# Reshaping a Nanobody Interface, One Candidate at a Time

The target was the epsilon chain of a sodium-ion-specific ATP synthase from Thermosediminibacteraceae, possibly a single domain of it.

Target sequence: MTFRFIMFSPSGSVEHDVTKLILPGLEGDIGVLARHAPEIIALRAGRLKVLGNDFEEYYSVGTGLVKVLPRETTVITEYFKRDGA

Starting nanobody, numbered sequentially along the chain: QVQLVESGGGLVQAGDSLTLSCAASGRISSNYDMGWFRQHPGKEREFVASINLRSNTKYYADSVKGRFTISRDDVKNMVYLQMNSLKPEDTAVYYCAASDKNGEYNSASAYAYWGQGTQVTVSS

Predicted starting complex, target first:
């Protein structure tokens, strides 16, 4: 089951349908799946992991906020960079 | 060997929409990125949007977010750029590009294959 992932920084955005996120929350890593209850998460600088059916993607992110909804998770961060080049 | 051919450019008025197409011939690895750059007169190419061919992750420059949408058709080996709410500042030559390695999706130096470009002109 997939949900919408959107991430913003001042430099640009990322959009994707994904199956799971692992977010660097202030109190530790947080897993997000489809139909996750609504939640606001404070994001610390760290690594954000994105999982789909056939792929994994990783991002270095800055501090920010995450709005989790059952079908969509939005990240707003100071910066992001795709890892794994 | 990959060849890229852009189409769909033209002259439009501010506020109009336009769809650019990029036909790819040859083999592009599904682990790589395809995307669009644009070049204003006298300036370097700037990143517009890209899509990862394995994951379908879509990336956008801040200047086009909410207005442009990248998409692809795997069967036809096509990538599209839907441009809505066009502004005179969007006037440029638009280039389709494809990478042959994992690299920065928003850096022109990461892309090995380029089309010849298509002119988009937005009049006020």
């Amino acid at each position: 089951m997939t949900f919408r992932f959107i991430m913003f920084s001042p430099s640009g955005s990322v959009e994707h349908d994904v199956t799971k996120l692992i977010l660097p929350g202030l109190e530790g890593d947080i897993g997000v799946l489809a139909r996750h209850a609504p939640e606001i998460i404070a994001l610390r600088a760290g690594r954000l992991k994105v999982l789909g059916n056939d792929f994994e993607e990783y991002y270095s992110v800055g501090t920010g906020l995450v709005k989790v909804l059952p079908r969509e998770t939005t990240v707003i961060t100071e910066y992001f960079k795709r890892d794994g080049a | 060997q990959v060849q890229l051919v852009e189409s769909g450019g033209g002259l439009v008025q501010a506020g109009d929409s336009l769809t650019l197409s990029c036909a790819a011939s040859g083999r592009i690895s599904s682990n790589y990125d395809m995307g669009w750059f644009r070049q204003h007169p006298g300036k370097e190419r700037e990143f517009v949007a890209s899509i990862n061919l394995r994951s379908n992750t879509k990336y956008y420059a801040d200047s086009v977010k909410g207005r442009f949408t990248i998409s692809r058709d795997d069967v036809k080996n096509m990538v599209y750029l839907q441009m809505n709410s066009l502004k005179p500042e969007d006037t440029a030559v638009y280039y389709c590009a494809a990478s042959d390695k994992n690299g920065e999706y928003n850096s022109a130096s990461a892309y090995a294959y380029w089309g010849q470009g298509t002119q988009v002109t937005v009049s006020s």

Every structure and every verdict on binding below was computed, not measured.

## 1. K101T

The first candidate changed K101, in CDR3, to threonine. This swapped a long, positively charged side chain for a short, neutral one. K101 had made no lasting contact with the target.

The interface with the target after K101T was plausibly about as stable as before, so the change was not carried forward. T101 made no lasting contact either, which probably explains why so little happened.

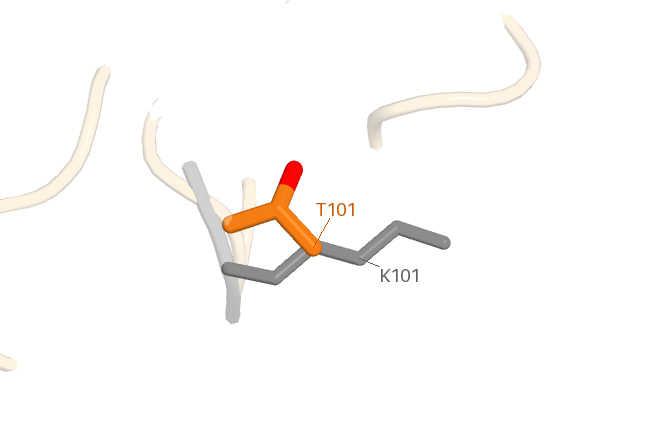
Close-up of K101T, with the old side chain in gray and the new one in orange; no target residue lies close enough to be drawn in blue. Dashes in these pictures mark polar contacts in a single prediction; the text follows the consensus of the predictions, so the two can differ.

## 2. Y59H, G103S, Y105R

This candidate made three changes. In CDR2, the binder's Y59 packed on the target's V14 and Y59 and hydrogen-bonded to the target's Y59 and R82. In CDR3, the backbone of G103 hydrogen-bonded to R82, and Y105 packed on that same arginine.

It would seem that Y59H, G103S and Y105R together left affinity for the target far lower, and the working design stood. The model could not place this variant reliably, so its new contacts cannot be read. Two tyrosine rings left the interface at once, a plausible loss of packing, but the changes were not separated.

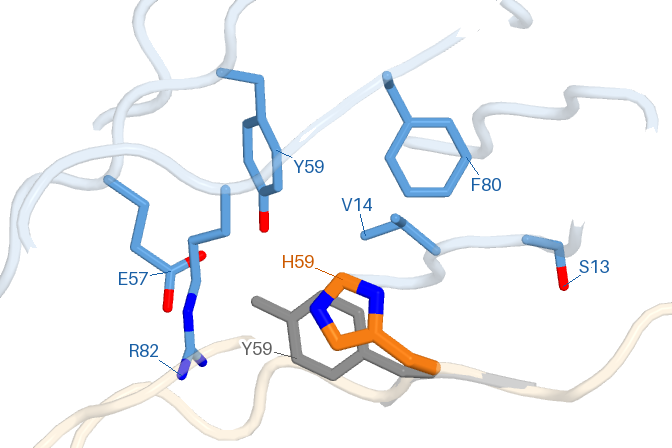
Close-up of Y59H, laid onto the earlier design's pose, near the target's V14, Y59 and R82.

## 3. S55P, T57N, N102S

Two of these changes fell in CDR2. S55 hydrogen-bonded to the target's H16 through its backbone, packed on F55 and hydrogen-bonded to E57. T57 hydrogen-bonded to H16 and E57 and packed on H16. The third residue, N102 in CDR3, only grazed G84 and A85.

As long as S55P, T57N and N102S were all included, the binder was predicted to fall far short of the working design, which was kept. No dependable pose came back. Proline is stiff and lacks serine's hydroxyl, so the bonds at position 55 were probably at risk, though the other two changes may have contributed.

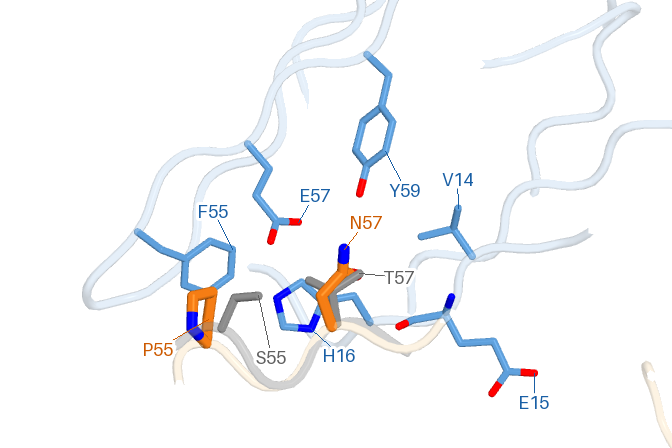
Close-up of S55P and T57N, laid onto the earlier design's pose, near the target's H16, F55 and E57.

## 4. D33L, N52S, R54Y

D33, in CDR1, formed a salt bridge with the target's R82. In CDR2, N52 lightly touched E57 and R82, while R54 brushed D54, F55 and E56. All three were changed together.

Predicted interface quality for D33L, N52S and R54Y was likely far worse than that of the working design, and none was kept. L33 still packed on R82, S52 kept only a light touch on E57, and Y54 packed on F55 and hydrogen-bonded to the backbone of E56. Elsewhere, the binder's Y59 packed on R82, N102 hydrogen-bonded to R82 and Y105 packed on F80, while D62 lost its backbone bond with S11. Leucine cannot pair with arginine's charge, which may have outweighed these gains, but the trio hides each change's share.

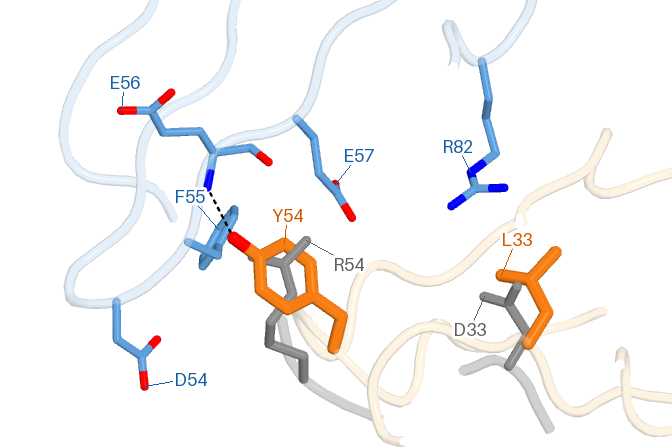
Close-up of D33L and R54Y near the target's F55, E56 and R82.

## 5. D33Y, S55L, Y105N

This candidate touched three loops. D33 held its salt bridge with the target's R82. S55 bonded to H16 through its backbone, packed on F55 and hydrogen-bonded to E57. Y105 packed on R82.

The interface with the target after D33Y, S55L and Y105N was plausibly far less stable, so the working design was unchanged. The modelled pose was too uncertain to give new contacts. The set removed a negative charge, a hydroxyl and an aromatic ring, and any of these losses could have mattered.

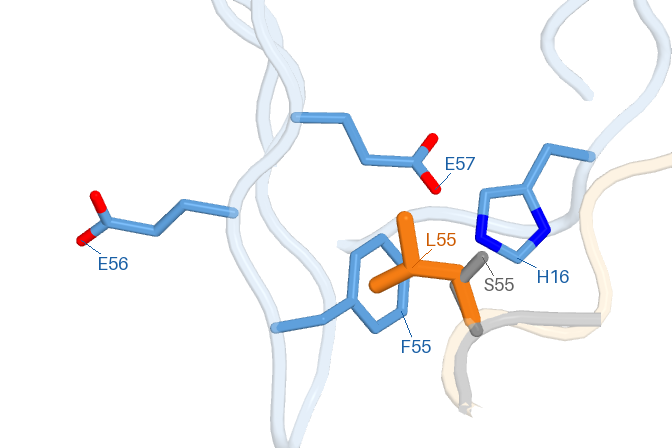
Close-up of S55L, laid onto the earlier design's pose, near the target's H16, F55 and E57.

## 6. S55G

Here S55 was changed alone. In the working design this CDR2 serine bonded to the target's H16 through its backbone, packed on F55 and hydrogen-bonded to E57. Glycine has no side chain to offer.

It would seem that S55G left affinity for the target far lower, and serine stayed. G55 held no steady contact. Its neighbor N56 gained a backbone-to-backbone hydrogen bond with the target's D17 and packed on F55. Against that, D33 lost its salt bridge with R82, T57 its bond to E57, and the binder's Y59 its bond to R82. The missing hydroxyl probably cost the bond to E57.

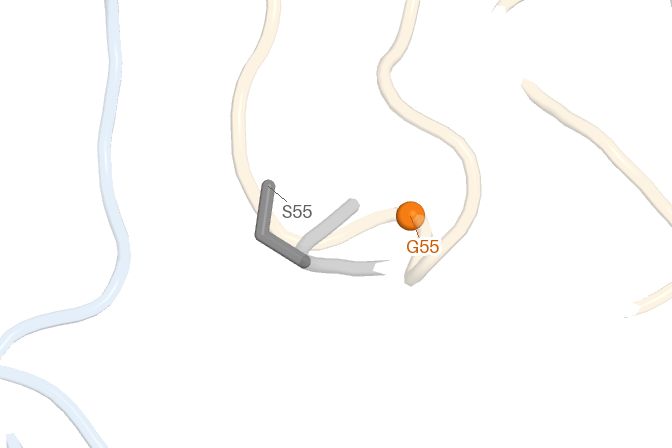
Close-up of S55G, with the old binder laid onto the new pose; no target residue lies close enough to be drawn.

## 7. N56G

The next CDR2 residue, N56, only skimmed the target's E15 and H16. This candidate changed it to glycine, removing a polar side chain.

As long as N56G was included, the binder was predicted to outbind the working design. The change was adopted, and all later candidates were built on it. G56 merely brushed H16, so the contacts do not explain the gain. Glycine's greater backbone freedom may have let the loop settle better.

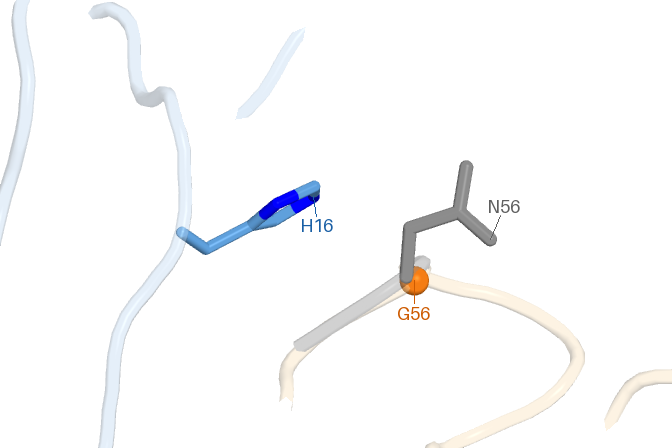
Close-up of N56G near the target's H16.

## 8. S55Q, G103E, E104Q

S55 still bonded to the target's H16 through its backbone, packed on F55 and hydrogen-bonded to E57. In CDR3, the backbone of G103 bonded to R82, and E104 both packed on K81 and formed a salt bridge with it. All three residues were changed.

Predicted interface quality for S55Q, G103E and E104Q was likely worse than that of the working design, which was retained. Q55 kept its backbone bond to H16 and packed on F55 and E57, but lost the hydrogen bond to E57. E103 kept the backbone bond to R82, while Q104 had no steady contact. Neutral glutamine cannot form a salt bridge with K81, a likely part of the cost, though the changes were not tested apart.

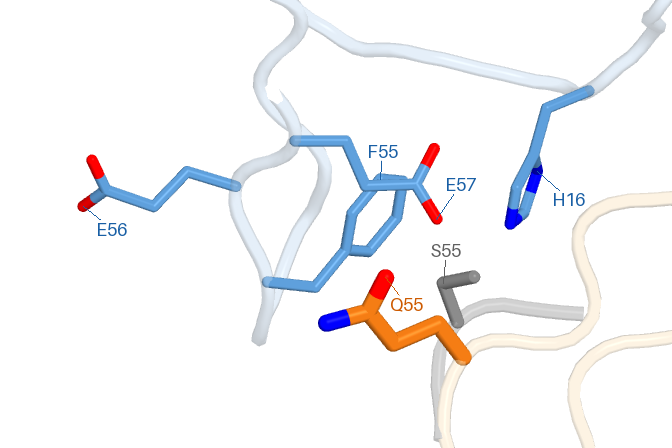
Close-up of S55Q near the target's H16, F55 and E57.

## 9. K58H

K58, in CDR2, formed a backbone-to-backbone hydrogen bond with the target's E15. This candidate replaced its long, charged side chain with histidine's ring.

The interface with the target after K58H was plausibly less stable, and lysine was kept. H58 made the same backbone bond, so the listed contacts do not show the loss. Lysine's firmer positive charge may simply suit a site beside the acidic E15.

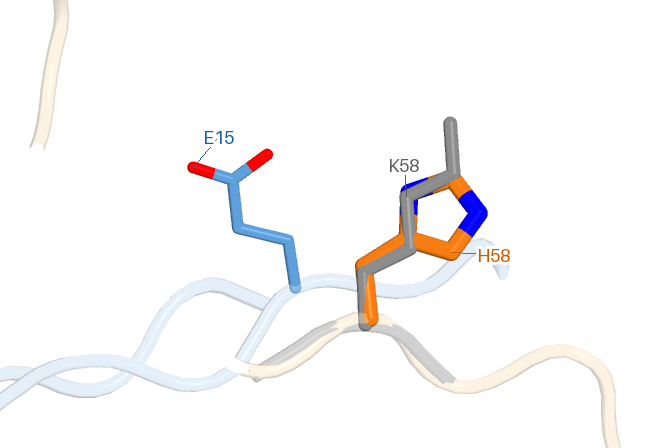
Close-up of K58H near the target's E15.

## 10. R54Y

R54, in CDR2, now hydrogen-bonded to the backbone of the target's D54. This candidate put tyrosine there, with no other change.

It would seem that R54Y left affinity for the target about where it was, so arginine remained. Y54 kept the bond to the backbone of D54 and also packed on F55. The added aromatic contact may have been offset by the loss of a positive charge near acidic D54.

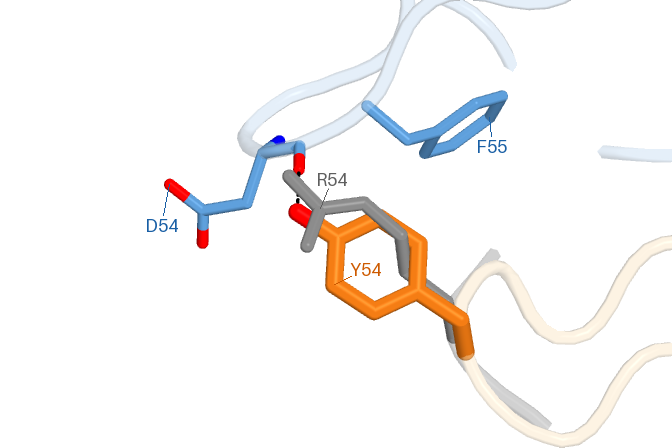
Close-up of R54Y near the target's D54 and F55.

## 11. R54K, E104D, N106D

R54 again started with its bond to the backbone of the target's D54. In CDR3, E104 packed on K81 and formed a salt bridge with it, while N106 had no steady contact. The three changes kept the charge at 54 and at 104, and added a negative one at 106.

As long as R54K, E104D and N106D were included, the binder was predicted to beat the working design. All three were carried forward, joining N56G. K54 only skimmed D54, D104 kept the salt bridge without the packing, and D106 still had no steady contact. The contacts do not account for the gain. Extra negative charge near the basic K81 and R82 may have helped, but no single change can be credited.

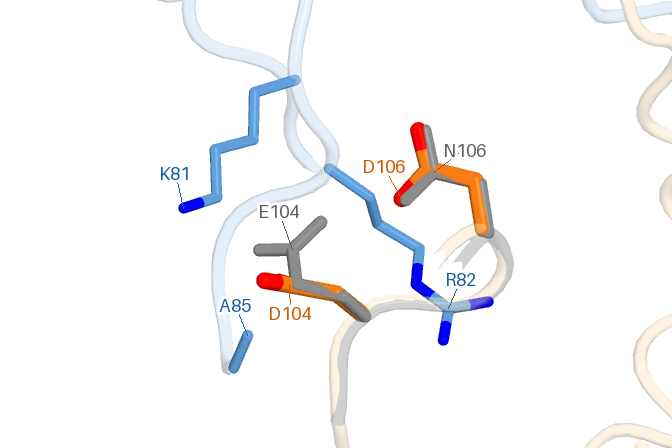
Close-up of E104D and N106D near the target's K81, R82 and A85.

## 12. T57I, Y59F, Y105F

T57 packed on the target's H16 and E57 and hydrogen-bonded to E57. The binder's Y59 packed on V14 and the target's Y59, with hydrogen bonds to that tyrosine and to R82. Y105 packed on R82. Each of the three changes removed a hydroxyl.

Predicted interface quality for T57I, Y59F and Y105F was likely far worse than that of the working design, and none was adopted. The prediction gave no pose firm enough to interpret. Phenylalanine keeps the ring but cannot hydrogen-bond through its side chain, so lost polar contacts are a reasonable suspect, shared among three positions.

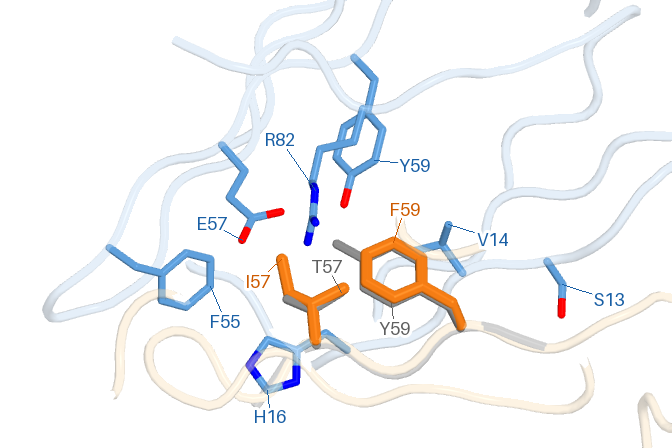
Close-up of T57I and Y59F near the target's H16, E57, Y59 and R82.

## 13. Y105R

Y105, the CDR3 tyrosine that packed on the target's R82, was changed to arginine with everything else held fixed.

The interface with the target after Y105R was plausibly far less stable, so tyrosine stayed. The variant's placement was too doubtful for its contacts to be described. Arginine lacks the aromatic ring that had lain against R82, and that is the likeliest loss.

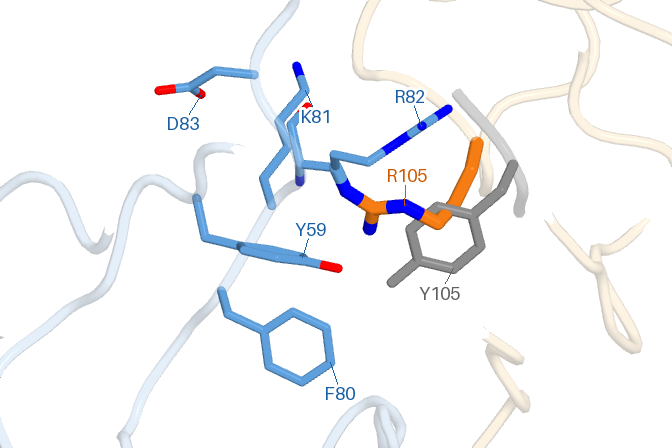
Close-up of Y105R near the target's F80, K81 and R82.

## 14. Y59L, D104N, Y105R

The binder's Y59 packed on the target's V14 and Y59 and hydrogen-bonded to Y59 and R82. D104 formed its salt bridge with K81, and Y105 packed on R82. This candidate changed all three.

It would seem that Y59L, D104N and Y105R left affinity for the target far lower, and the working design held. Again the model settled on nothing trustworthy. Y105R alone had already been predicted to be very costly, so this result says little about the other two changes.

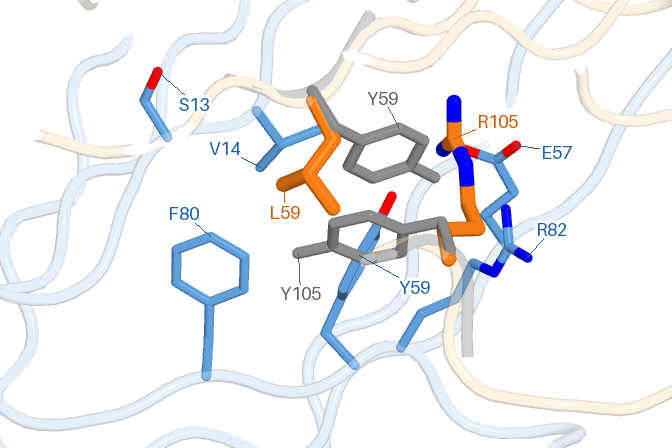
Close-up of Y59L and Y105R, laid onto the earlier design's pose, near the target's V14, Y59 and R82.

## 15. Y59R

This candidate isolated position 59 in CDR2. The tyrosine there packed on the target's V14 and Y59 and hydrogen-bonded to the target's Y59 and R82. Arginine is long and charged, with no aromatic ring.

As long as Y59R was included, the binder was predicted to fall far behind the working design, so the change was dropped. Its new contacts could not be assigned with any confidence. A positive charge near R82, with no ring to rest on V14, is a poor match and may explain the fall.

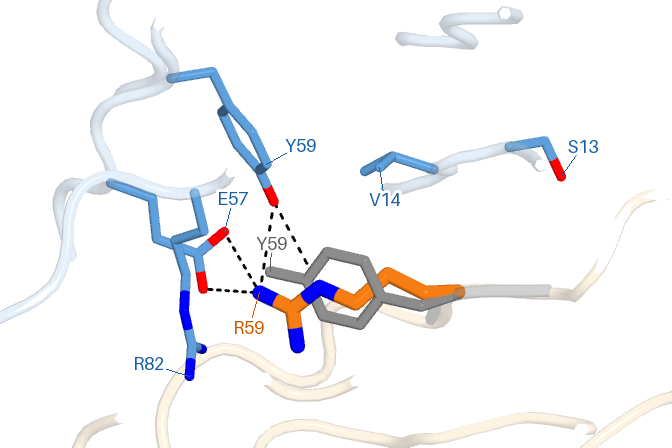
Close-up of Y59R near the target's V14, Y59 and R82.

## 16. Y105D

Y105, packed on the target's R82, was changed to aspartate. This put a negative charge near a positive one, at the price of the ring.

Predicted interface quality for Y105D was likely far worse than that of the working design, and tyrosine was kept. D105 made only slight contact with R82. The binder's Y59 now packed on R82 but lost its hydrogen bond to it. Opposite charge apparently did not make up for the missing aromatic surface.

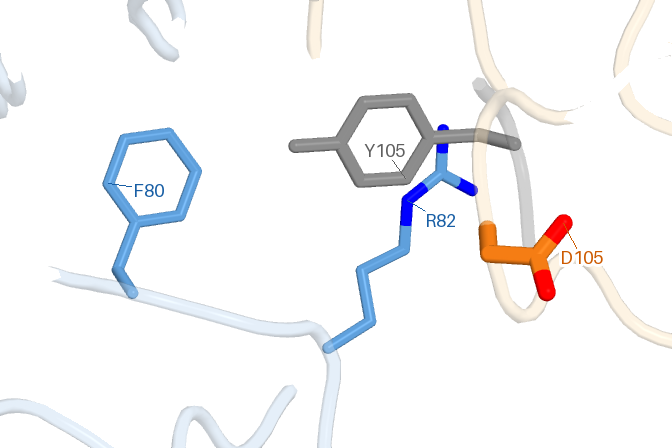
Close-up of Y105D near the target's F80 and R82.

## 17. N52Q

N52, in CDR2, made light contact with the target's E57 and R82. Glutamine carries the same amide group on a slightly longer side chain.

The interface with the target after N52Q was plausibly about as stable as before, and the change was not carried forward. Q52 touched the same two residues just as lightly. Similar chemistry with similar contacts fits a flat result.

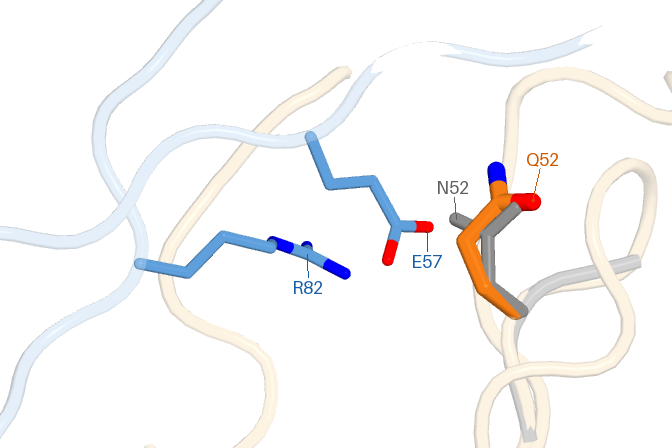
Close-up of N52Q near the target's E57 and R82.

## 18. N102E, D104S, Y105S

All three changes lay in CDR3. N102 grazed the target's G84, D104 formed a salt bridge with K81, and Y105 packed on R82.

It would seem that N102E, D104S and Y105S left affinity for the target far lower, so the working design was unchanged. The computed pose was not sound enough to yield contacts. Serine brings neither the charge for K81 nor the ring for R82, so both losses may have counted, in shares that cannot be separated.

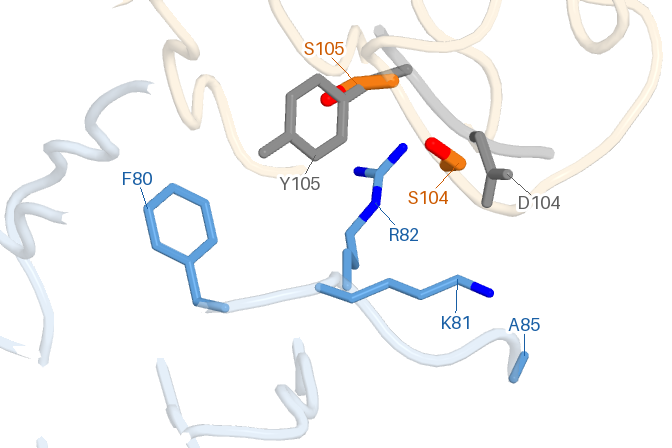
Close-up of D104S and Y105S near the target's F80, K81 and R82.

## 19. T57A

T57, in CDR2, packed on the target's H16 and E57 and hydrogen-bonded to E57. This candidate changed it alone to alanine, which is smaller and has no hydroxyl.

As long as T57A was included, the binder was predicted to outbind the working design, and the change was adopted. A57 still packed on H16 but gave up its contacts with E57, while K54 now packed on F55. The contacts only partly explain the gain. A small, nonpolar side chain may fit better here than a polar one.

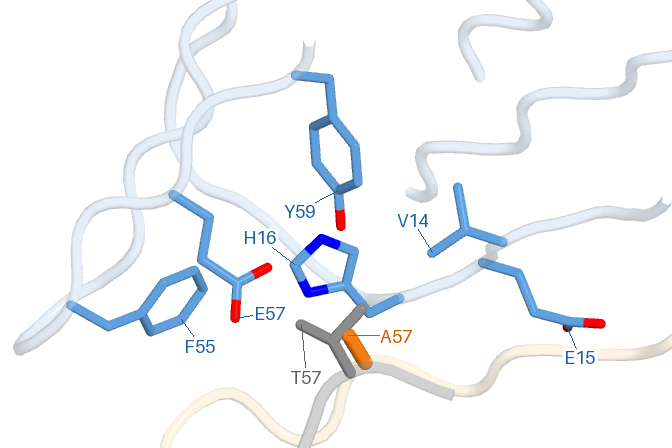
Close-up of T57A near the target's H16, F55 and E57.

## The final design

The best design overall was the last one adopted. It carried R54K, N56G, T57A, E104D and N106D, and was predicted to bind far better than the starting nanobody, through an interface modelled with confidence.

Final design: QVQLVESGGGLVQAGDSLTLSCAASGRISSNYDMGWFRQHPGKEREFVASINLKSGAKYYADSVKGRFTISRDDVKNMVYLQMNSLKPEDTAVYYCAASDKNGDYDSASAYAYWGQGTQVTVSS

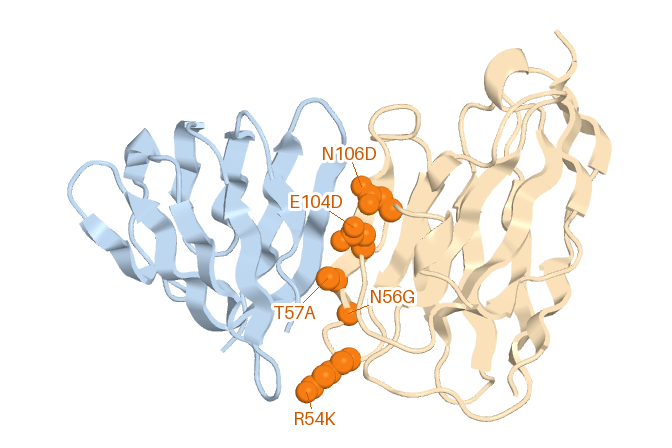
The whole final complex, with the target in pale blue, the binder in pale orange and the side chains that differ from the start as orange spheres.

## What this target wants from a binder

The predictions favored tyrosine at both 59 and 105. At 59 it packs on the target's V14 and Y59 and hydrogen-bonds to Y59 and R82; at 105 it packs on R82. Arginine alone at either position was predicted to be very costly, as was aspartate at 105. The other replacements were tried only in groups, so whether phenylalanine could serve at either position remains open.

Position 55 favored serine, small but able to hydrogen-bond to E57. Glycine alone did far worse, and proline, leucine and glutamine all appeared in groups that lost ground.

The basic residues K81 and R82 seem to call for acids. D33 pairs with R82, and an acid at 104 pairs with K81. Neutral residues at these positions appeared only in losing groups, so the case for the acids is suggestive, not proven.

Around these anchors, small residues were favored at 56 and 57, where glycine and alanine each helped alone. Lysine was favored over histidine at 58. Position 54 was more tolerant: tyrosine matched arginine, and lysine arrived within an improving group. Swapping N52 for glutamine or K101 for threonine changed little.

The backbone matters too. K58, Y60 and D62 form backbone-to-backbone hydrogen bonds with the target's E15, S13 and S11, G103 bonds to R82 through its backbone, and K65 packs on F8. Y60, D62 and K65 were never varied, so keeping them is the cautious choice.

What the predictions advise against, above all, is giving up the aromatic rings at 59 and 105 or the serine at 55. A new charge or a larger side chain did not make up for those losses in any candidate tried.